Target, 6,7-dimethyl-8-ribityllumazine synthase from Lawsonia intracellularis: MGQLNVIEGHYDASGLRFAILASRFNDFVVDRLISGSIDCILRHGGTKENITIVRVAGAMELPLVCKKLSLTSKFDGIIILGAIIRGSTPHFDYVASEATKGVVNVSLQTDVPIGFGVLTTDTIEQAIERAGSKAGNKGSDATLAVLESIRVIQKIS

Starting design, a minibinder of 64 residues: GAAERARLMAGAKEFVQRAPTMSEDEAQAFLDDLLRRFGGTEELRDIIEILRLYYKKVLRQRNQ

Structure prediction before any mutation:
């Protein structure tokens, strides 16, 4: 890349305020995604005082509440967490598609970076594997993406 | 590493498939065996703990 103009972010979470918006459906998985997100923020210099956790019933509630959170201007980043598992979630294909489309629509309407950490899997054990500790936790991955996006956008301005 | 994780996930698949018909004693024995075989790392222990939480959900659904 040597002579190209490159805008890159970094993962410093210090001074930043976050909302973690998480559905309760499949809570045995989602609770671990929340832990992964919190751990990611703290390991990158964030503080618990700057993290707000918001719970909703299921993935269908995520887009509206995400829009409300973005409009408050209280958060530098929003992390969306959920688990949509075939056979465990009624109307799997519909819920997965509409939740994703809803959050994307909100992200295009707001200047607040939104991380999408909603697991969509064919089996329960696949979701469990993606909600474990360390690399591969979808909550942690979504949070890293938000951290980088915040810093990229700051450099664009 | 990867081979050990793959073996655990095969066990997890079996556990998930059998959980609706397992007694509590059977589920505990299955999970204890996974922990004995795969509990050497925090990552693998976390997966086993999530399986335990899943079984508690299965039990609640049987009682509803």
């Amino acid at each position: 890349m040597g002579q190209l103009n490159v805008i890159e972010g970094h993962y410093d979470a210090s001074g930043l305020r976050f909302a973690i918006l998480a559905s309760r459906f499949n809570d045995f998985v989602v609770d671990r995604l929340i832990s992964g997100s919190i751990d990611c923020i703290l390991r990158h210099g964030g503080t618990k005082e700057n993290i707000t956790i918001v719970r909703v019933a299921g993935a269908m509630e995520l887009p509206l509440v995400c829009k409300k959170l973005s409009l408050t201007s209280k958060f530098d980043g929003i992390i969306i967490l959920g688990a949509i598992i075939r056979g465990s979630t009624p109307h799997f294909d519909y819920v997965a598609s509409e939740a994703t489309k809803g959050v994307v629509n909100v992200s295009l309407q707001t200047d607040v970076p939104i991380g999408f950490g909603v697991l969509t899997t064919d089996t329960i054990e696949q979701a469990i594997e993606r909600a474990g500790s360390k690399a591969g936790n979808k909550g942690s991955d979504a949070t890293l993406a938000v951290l980088e996006s915040i810093r990229v956008i700051q450099k664009i301005s | 590493g990867a081979a050990e994780r793959a073996r655990l996930m095969a066990g997890a698949k079996e556990f998930v498939q059998r959980a609706p018909t397992m007694s509590e004693d059977e589920a505990q024995a299955f999970l204890d065996d996974l922990l004995r075989r795969f509990g050497g790392t925090e990552e693998l222990r976390d997966i086993i703990e999530i399986l335990r939480l899943y079984y508690k959900k299965v039990l609640r659904q049987r009682n509803q």

The site brought together two stretches of the target, one running from N26 to R32 and the other from I124 into the loop around S133. Both were largely helical. Target residues F28, I124, I128 and A131 offered a nonpolar surface, accompanied by the charged side chains of R32, E125 and E129.

The starting binder met this site with two helices. From helix 1, R5, M9, K13 and V16 lay along target E129, E125 and I124. From helix 3, I50, L51 and Y54 covered the nonpolar surface, while D46 and K57 made polar contacts on either side. All structures here were computed, and every statement about binding came from a prediction for the interface rather than a measurement. Each trial was built on, and compared with, the best design up to that point, called the template.

## Trial 1: R5H

The replacement R5H was predicted to be harmless, and with no clear gain the template stayed as it was. In helix 1, R5 had rested against target E129 and formed a salt bridge with it. Histidine, shorter and mostly uncharged, kept the contact but gave up the salt bridge. This suggested that the charge pair was dispensable in the starting design.

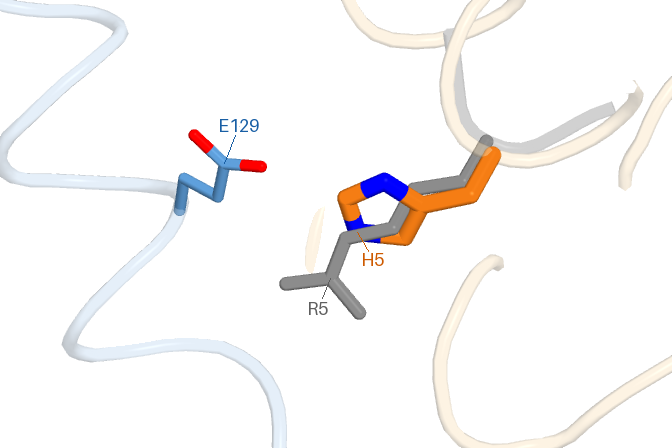
R5H beside target E129, with the old side chain in gray, the new one in orange and the target in blue. These views use one predicted model apiece and draw its polar contacts as dashes; the text counts only contacts that most of the models share.

## Trial 2: K57Y

With K57Y, the binder was predicted to bind more tightly, and this design became the template. The lysine in helix 3 had touched target F28 and hydrogen-bonded to target N26. Tyrosine lost that bond but stayed against F28, and new packing appeared between binder I47 and target E129 and between binder Y54 and target I128. An aromatic ring may have suited F28 better than a flexible, charged chain, or helped the whole helix settle.

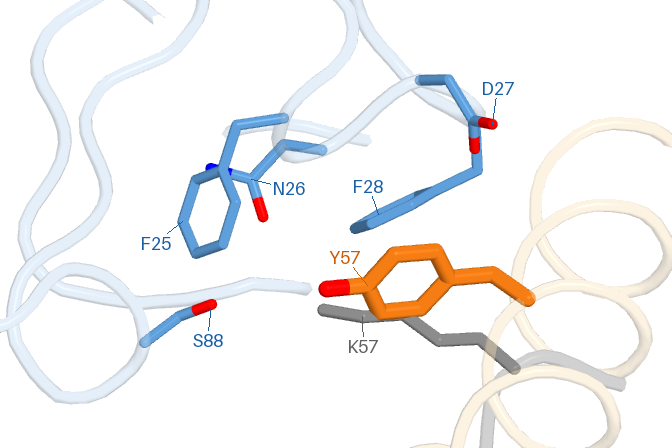
K57Y with target residues F25, N26, D27, F28 and S88.

## Trial 3: V16L

V16L was predicted to be very harmful and was discarded. V16, in helix 1, had sat against target I124, whereas the leucine variant could not be placed reliably on the target. There were therefore no new contacts to interpret. Both residues are hydrophobic, so one possible explanation was that the longer leucine did not fit the space that valine had occupied.

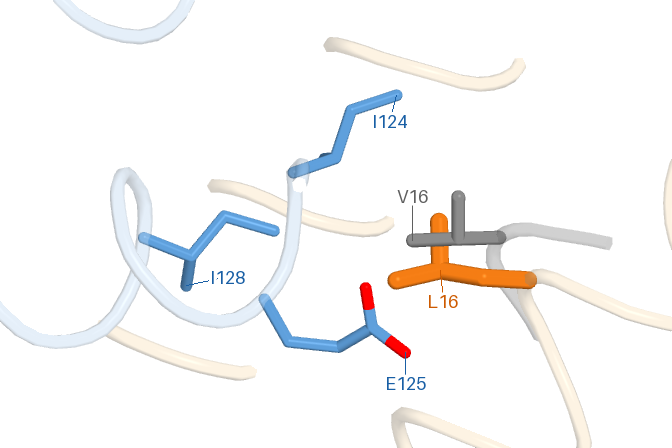
V16L near target I124, E125 and I128.

## Trial 4: M9P

The M9P variant was predicted to bind much more weakly, so methionine was retained. M9 had stretched across target E125 and E129, but proline made no lasting contact. Binder R5 and I47 also let go of E129, while binder L8 and V16 now touched E125. Proline lacks the backbone hydrogen needed for helical hydrogen bonding, so it probably distorted helix 1 as well as removing a long packing side chain.

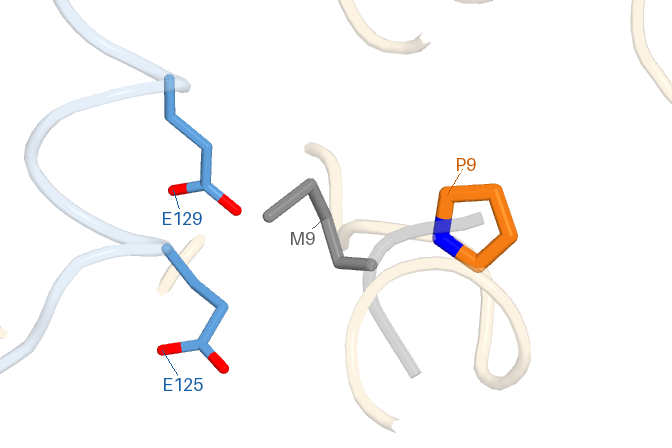
M9P opposite target E125 and E129.

## Trial 5: D46W+Y54L

Together, D46W+Y54L were predicted to be strongly harmful, and neither was kept. In the template's helix 3, D46 had paired with target R32 and touched G132, while Y54 had covered target F28, I124 and I128. The variant had no dependable bound arrangement. Tryptophan may have been too bulky beside G132, or leucine too small to replace the tyrosine ring, but the trial could not separate these possibilities.

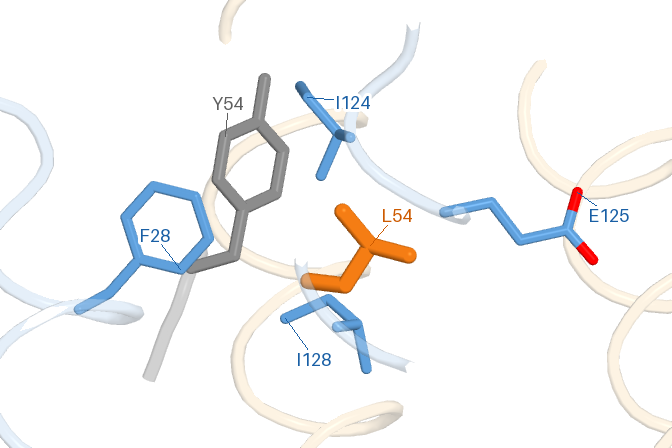
Y54L with target F28, I124, E125 and I128.

## Trial 6: K13R+I50D

The design carrying K13R+I50D was predicted to bind far more weakly and was set aside. Binder K13 had leaned on target E125, and binder I50 had nestled among target F28, R32, I128 and A131. After the change, the binder's position on the target was uncertain. Putting a carboxylate in a largely nonpolar setting is costly, which made I50D a likelier cause than the conservative K13R, although neither was tested alone.

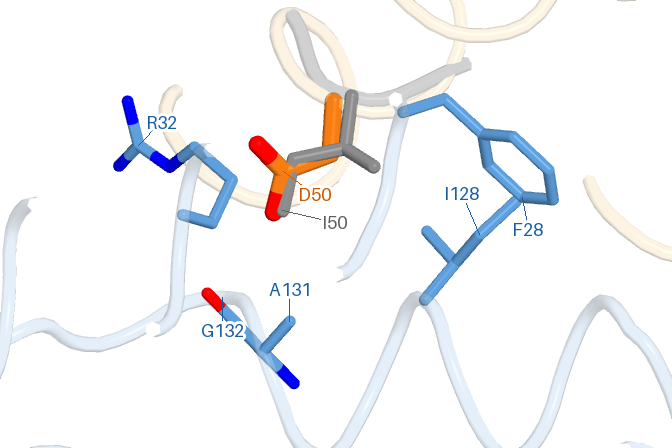
I50D, with the variant laid onto the template's pose, among target F28, R32, I128, A131 and G132.

## Trial 7: R5Y

R5Y was predicted to be harmful, and the template kept its arginine. Tyrosine offered a hydrogen bond to target E129 in place of the packing and salt bridge. On helix 3, I47 lost contact with that glutamate, and L51 and Y54 lost contact with target I128. Since histidine had dropped the salt bridge harmlessly, lost charge alone seemed a poor explanation. The larger ring may instead have shifted how the binder sat.

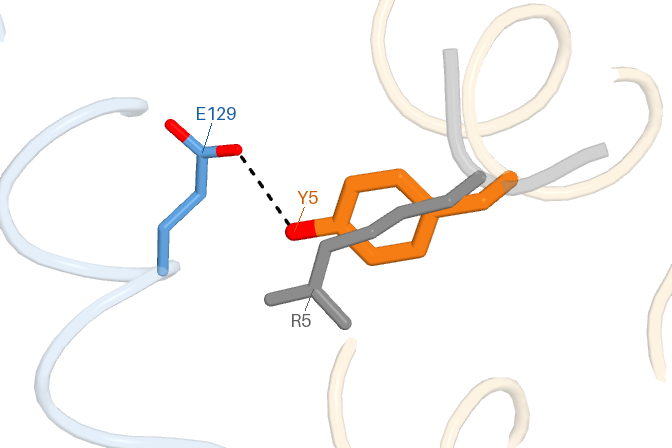
R5Y beside target E129.

## Trial 8: E43D+L53A

The pair E43D+L53A was predicted to be helpful, and both replacements entered the template. Each shortened a side chain on helix 3. E43 had only grazed target G132, whereas D43 lay against target S133 and hydrogen-bonded to it. A53 still touched target F28, as leucine had, and binder D46 lost its salt bridge with target R32. The new hold on the loop was a plausible source of the gain, but so was an easier fit beside F28.

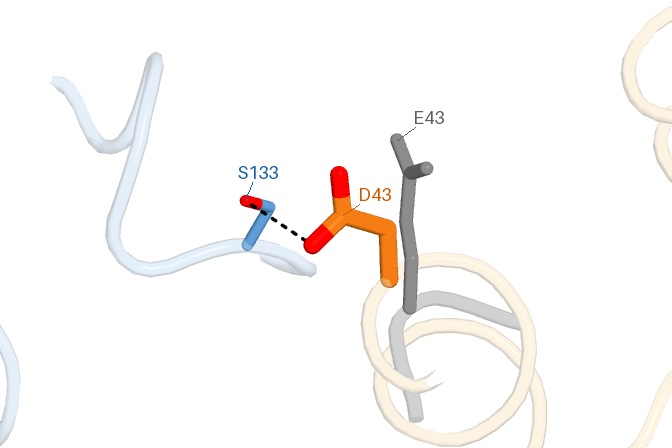
E43D next to target S133.

## Trial 9: D46N

After D46N, the binder was predicted to bind more tightly, and the variant became the template. Aspartate, by now without its salt bridge, had simply rested on target G132. Asparagine kept that contact and added a hydrogen bond to the G132 backbone. Its amide can donate a hydrogen bond, which a carboxylate cannot, and this probably suited the exposed backbone there.

Nearby contacts shifted too. Binder R5 exchanged its packing on target E129 for a hydrogen bond to S133. Binder D43 moved its hydrogen bond from S133 to the backbone of target K134, and binder E42 came to lie against K134.

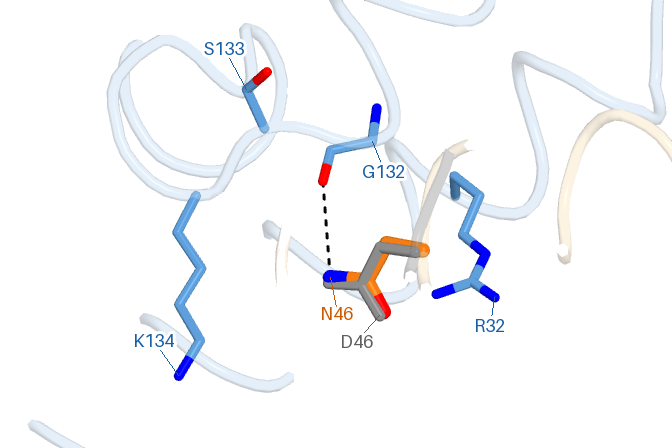
D46N with target R32, G132, S133 and K134.

## Trial 10: I47L

I47L was predicted to be very harmful and was not carried forward. I47, in helix 3, had touched target E129 and G132, and leucine reached both of these plus I128. However, the hydrogen bonds from binder R5 to target S133 and from binder N46 to target G132 disappeared, as did the contact of binder Y54 with I128. Moving the side chain's branch point apparently unsettled its neighbours, outweighing any local gain.

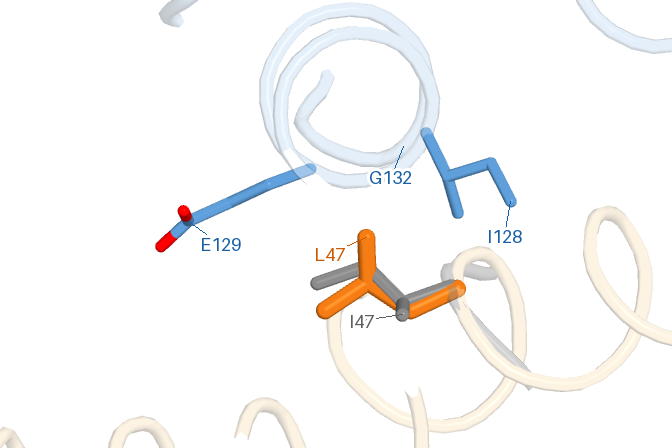
I47L against target I128, E129 and G132.

## Trial 11: E49D

The E49D variant was predicted to bind about as tightly as the template, which was left unchanged. E49, in helix 3, had formed a salt bridge with target R32, but the shorter aspartate scarcely reached the arginine. Salt bridges open to water often contribute little because the separated charges are well solvated, and that may have applied here.

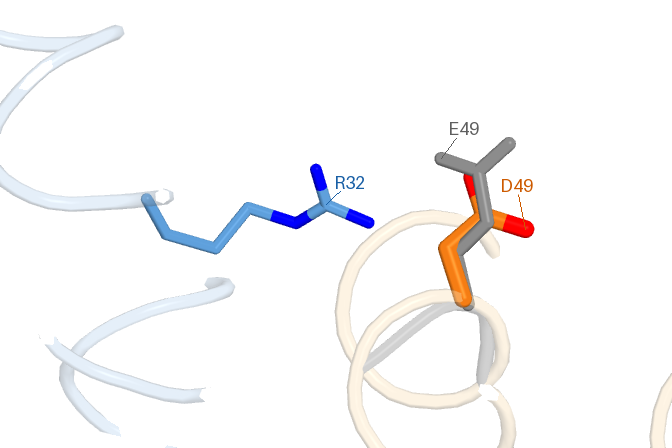
E49D near target R32.

## Trial 12: I50N

With I50N, the binder was predicted to bind more weakly, so isoleucine stayed. Asparagine hydrogen-bonded to target R32 and to the backbone of I128 and A131, but it no longer packed against F28 or A131. Elsewhere, binder N46 gained contacts with target A131 and S133, binder R5 traded its S133 bond for packing on E129, and binder E42 lost target K134. The new hydrogen bonds seemingly failed to repay the loss of nonpolar packing, a reading also consistent with the variant containing I50D.

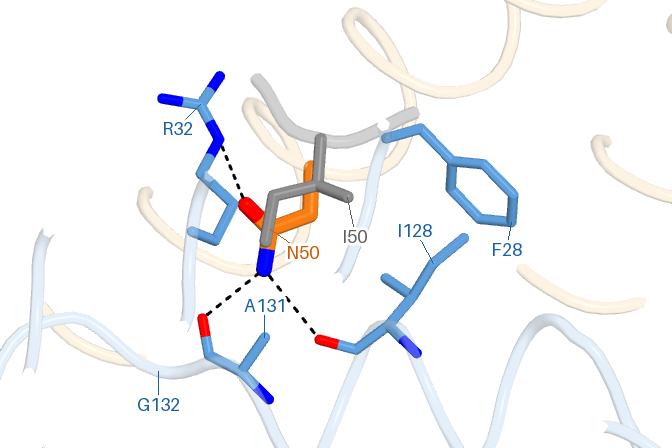
I50N among target F28, R32, I128, A131 and G132.

## Trial 13: E24P

E24P was predicted to be harmless but was not adopted. Neither residue made a persistent contact with the target. Unlike position 9, position 24 lay at the very start of a helix, helix 2, where proline's missing backbone hydrogen matters little. That placement, away from the interface, probably explained the tolerance.

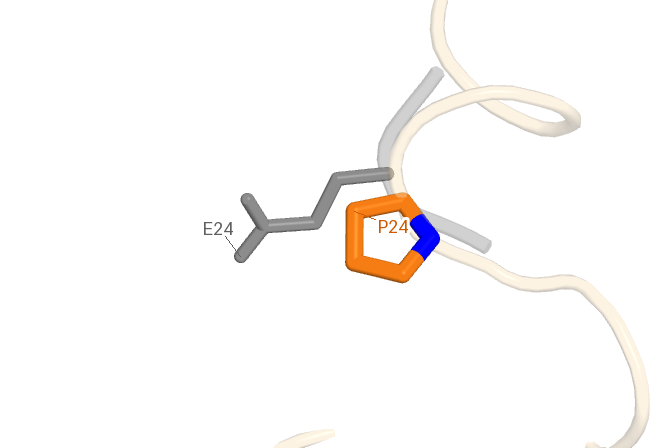
E24P, with no target residue close enough to be drawn.

## Trial 14: I50L+Y57I

The combination I50L+Y57I was predicted to bind much more weakly and was rejected. L50 touched the same target residues as I50, and I57 still met target F28, so the direct contacts did not explain the result. The losses lay elsewhere: packing of binder E42 on target K134 and of binder Y54 on target I128, and a salt bridge from binder R60 to target D27. Altered side-chain shapes may have displaced helix 3, though neither replacement could be singled out.

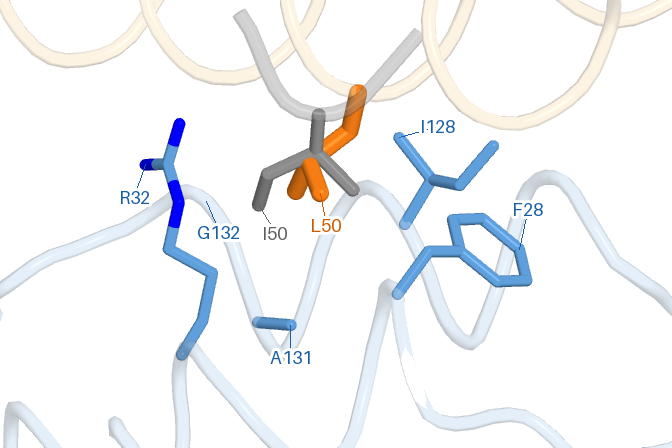
I50L among target F28, R32, I128, A131 and G132.

## Trial 15: R7E+L35Q

R7E+L35Q was predicted to leave binding about the same, and the template was retained. Position 7 in helix 1 and position 35 in helix 2 had no sustained target contact before or after. This probably explained why a charge reversal and the loss of a hydrophobic side chain were tolerated together.

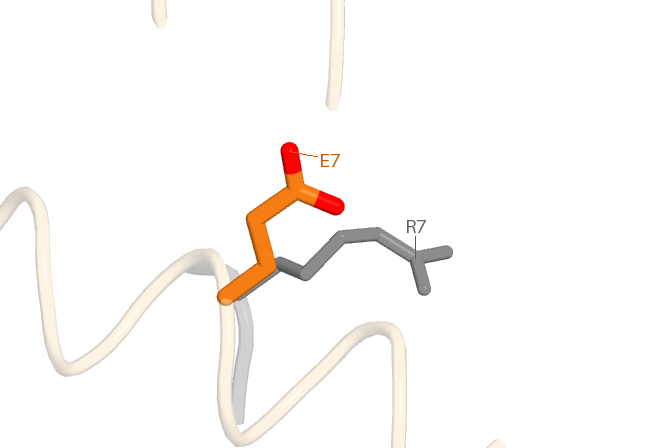
R7E, with no target residue near enough to appear.

## Trial 16: S23T

S23T was predicted to be harmless, without enough benefit to enter the template. In the loop before helix 2, neither serine nor the chemically similar threonine engaged the target steadily. Binder E42 stopped packing against target K134, which suggested that this contact mattered little by itself.

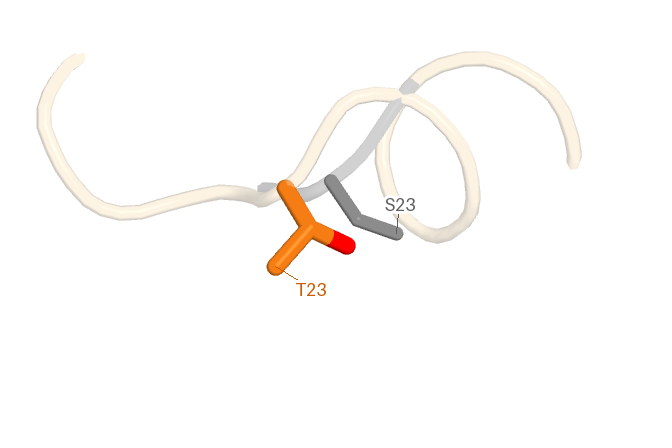
S23T, with no target residue within drawing range.

## The resulting design and what the target favored

The best design carried E43D+D46N+L53A+K57Y. It was predicted to bind far more tightly than the starting design, and its interface was modelled with confidence.

Final sequence: GAAERARLMAGAKEFVQRAPTMSEDEAQAFLDDLLRRFGGTEDLRNIIEILRAYYKYVLRQRNQ

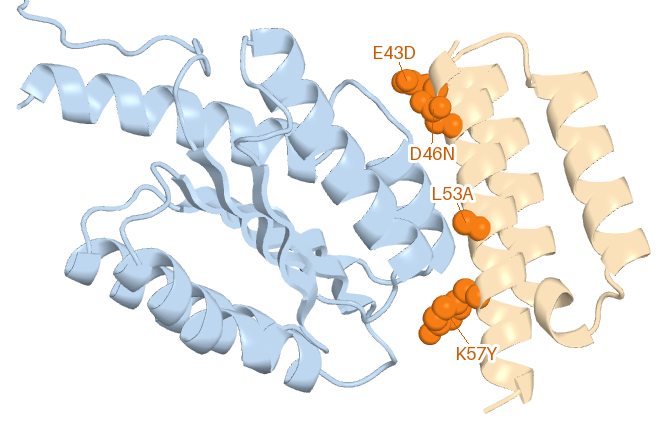
The whole final complex, with the target in pale blue, the binder in pale orange and the side chains that differ from the start as orange spheres.

The predictions favored a closely fitted nonpolar face on helix 3. Binder I50, L51 and Y54 together covered target F28, I124, I128 and A131, with I47 alongside and an aromatic Y57 preferred to lysine at F28. Helix 1 supported this face through V16 on target I124 and M9 across E125 and E129. At target G132, S133 and K134, short polar side chains were favored: a neutral amide at binder position 46, and aspartate at 43, which was tested only together with alanine at 53.

The salt bridges of binder R5 and E49 each appeared dispensable, and noncontacting positions 7, 23, 24 and 35 tolerated the replacements tried. The predictions argued against proline within helix 1, tyrosine at 5, a polar residue at 50, and the pairs D46W+Y54L and I50L+Y57I. They also favored keeping the β-branched V16 and I47, where even leucine, another hydrophobic residue, was predicted to weaken binding greatly.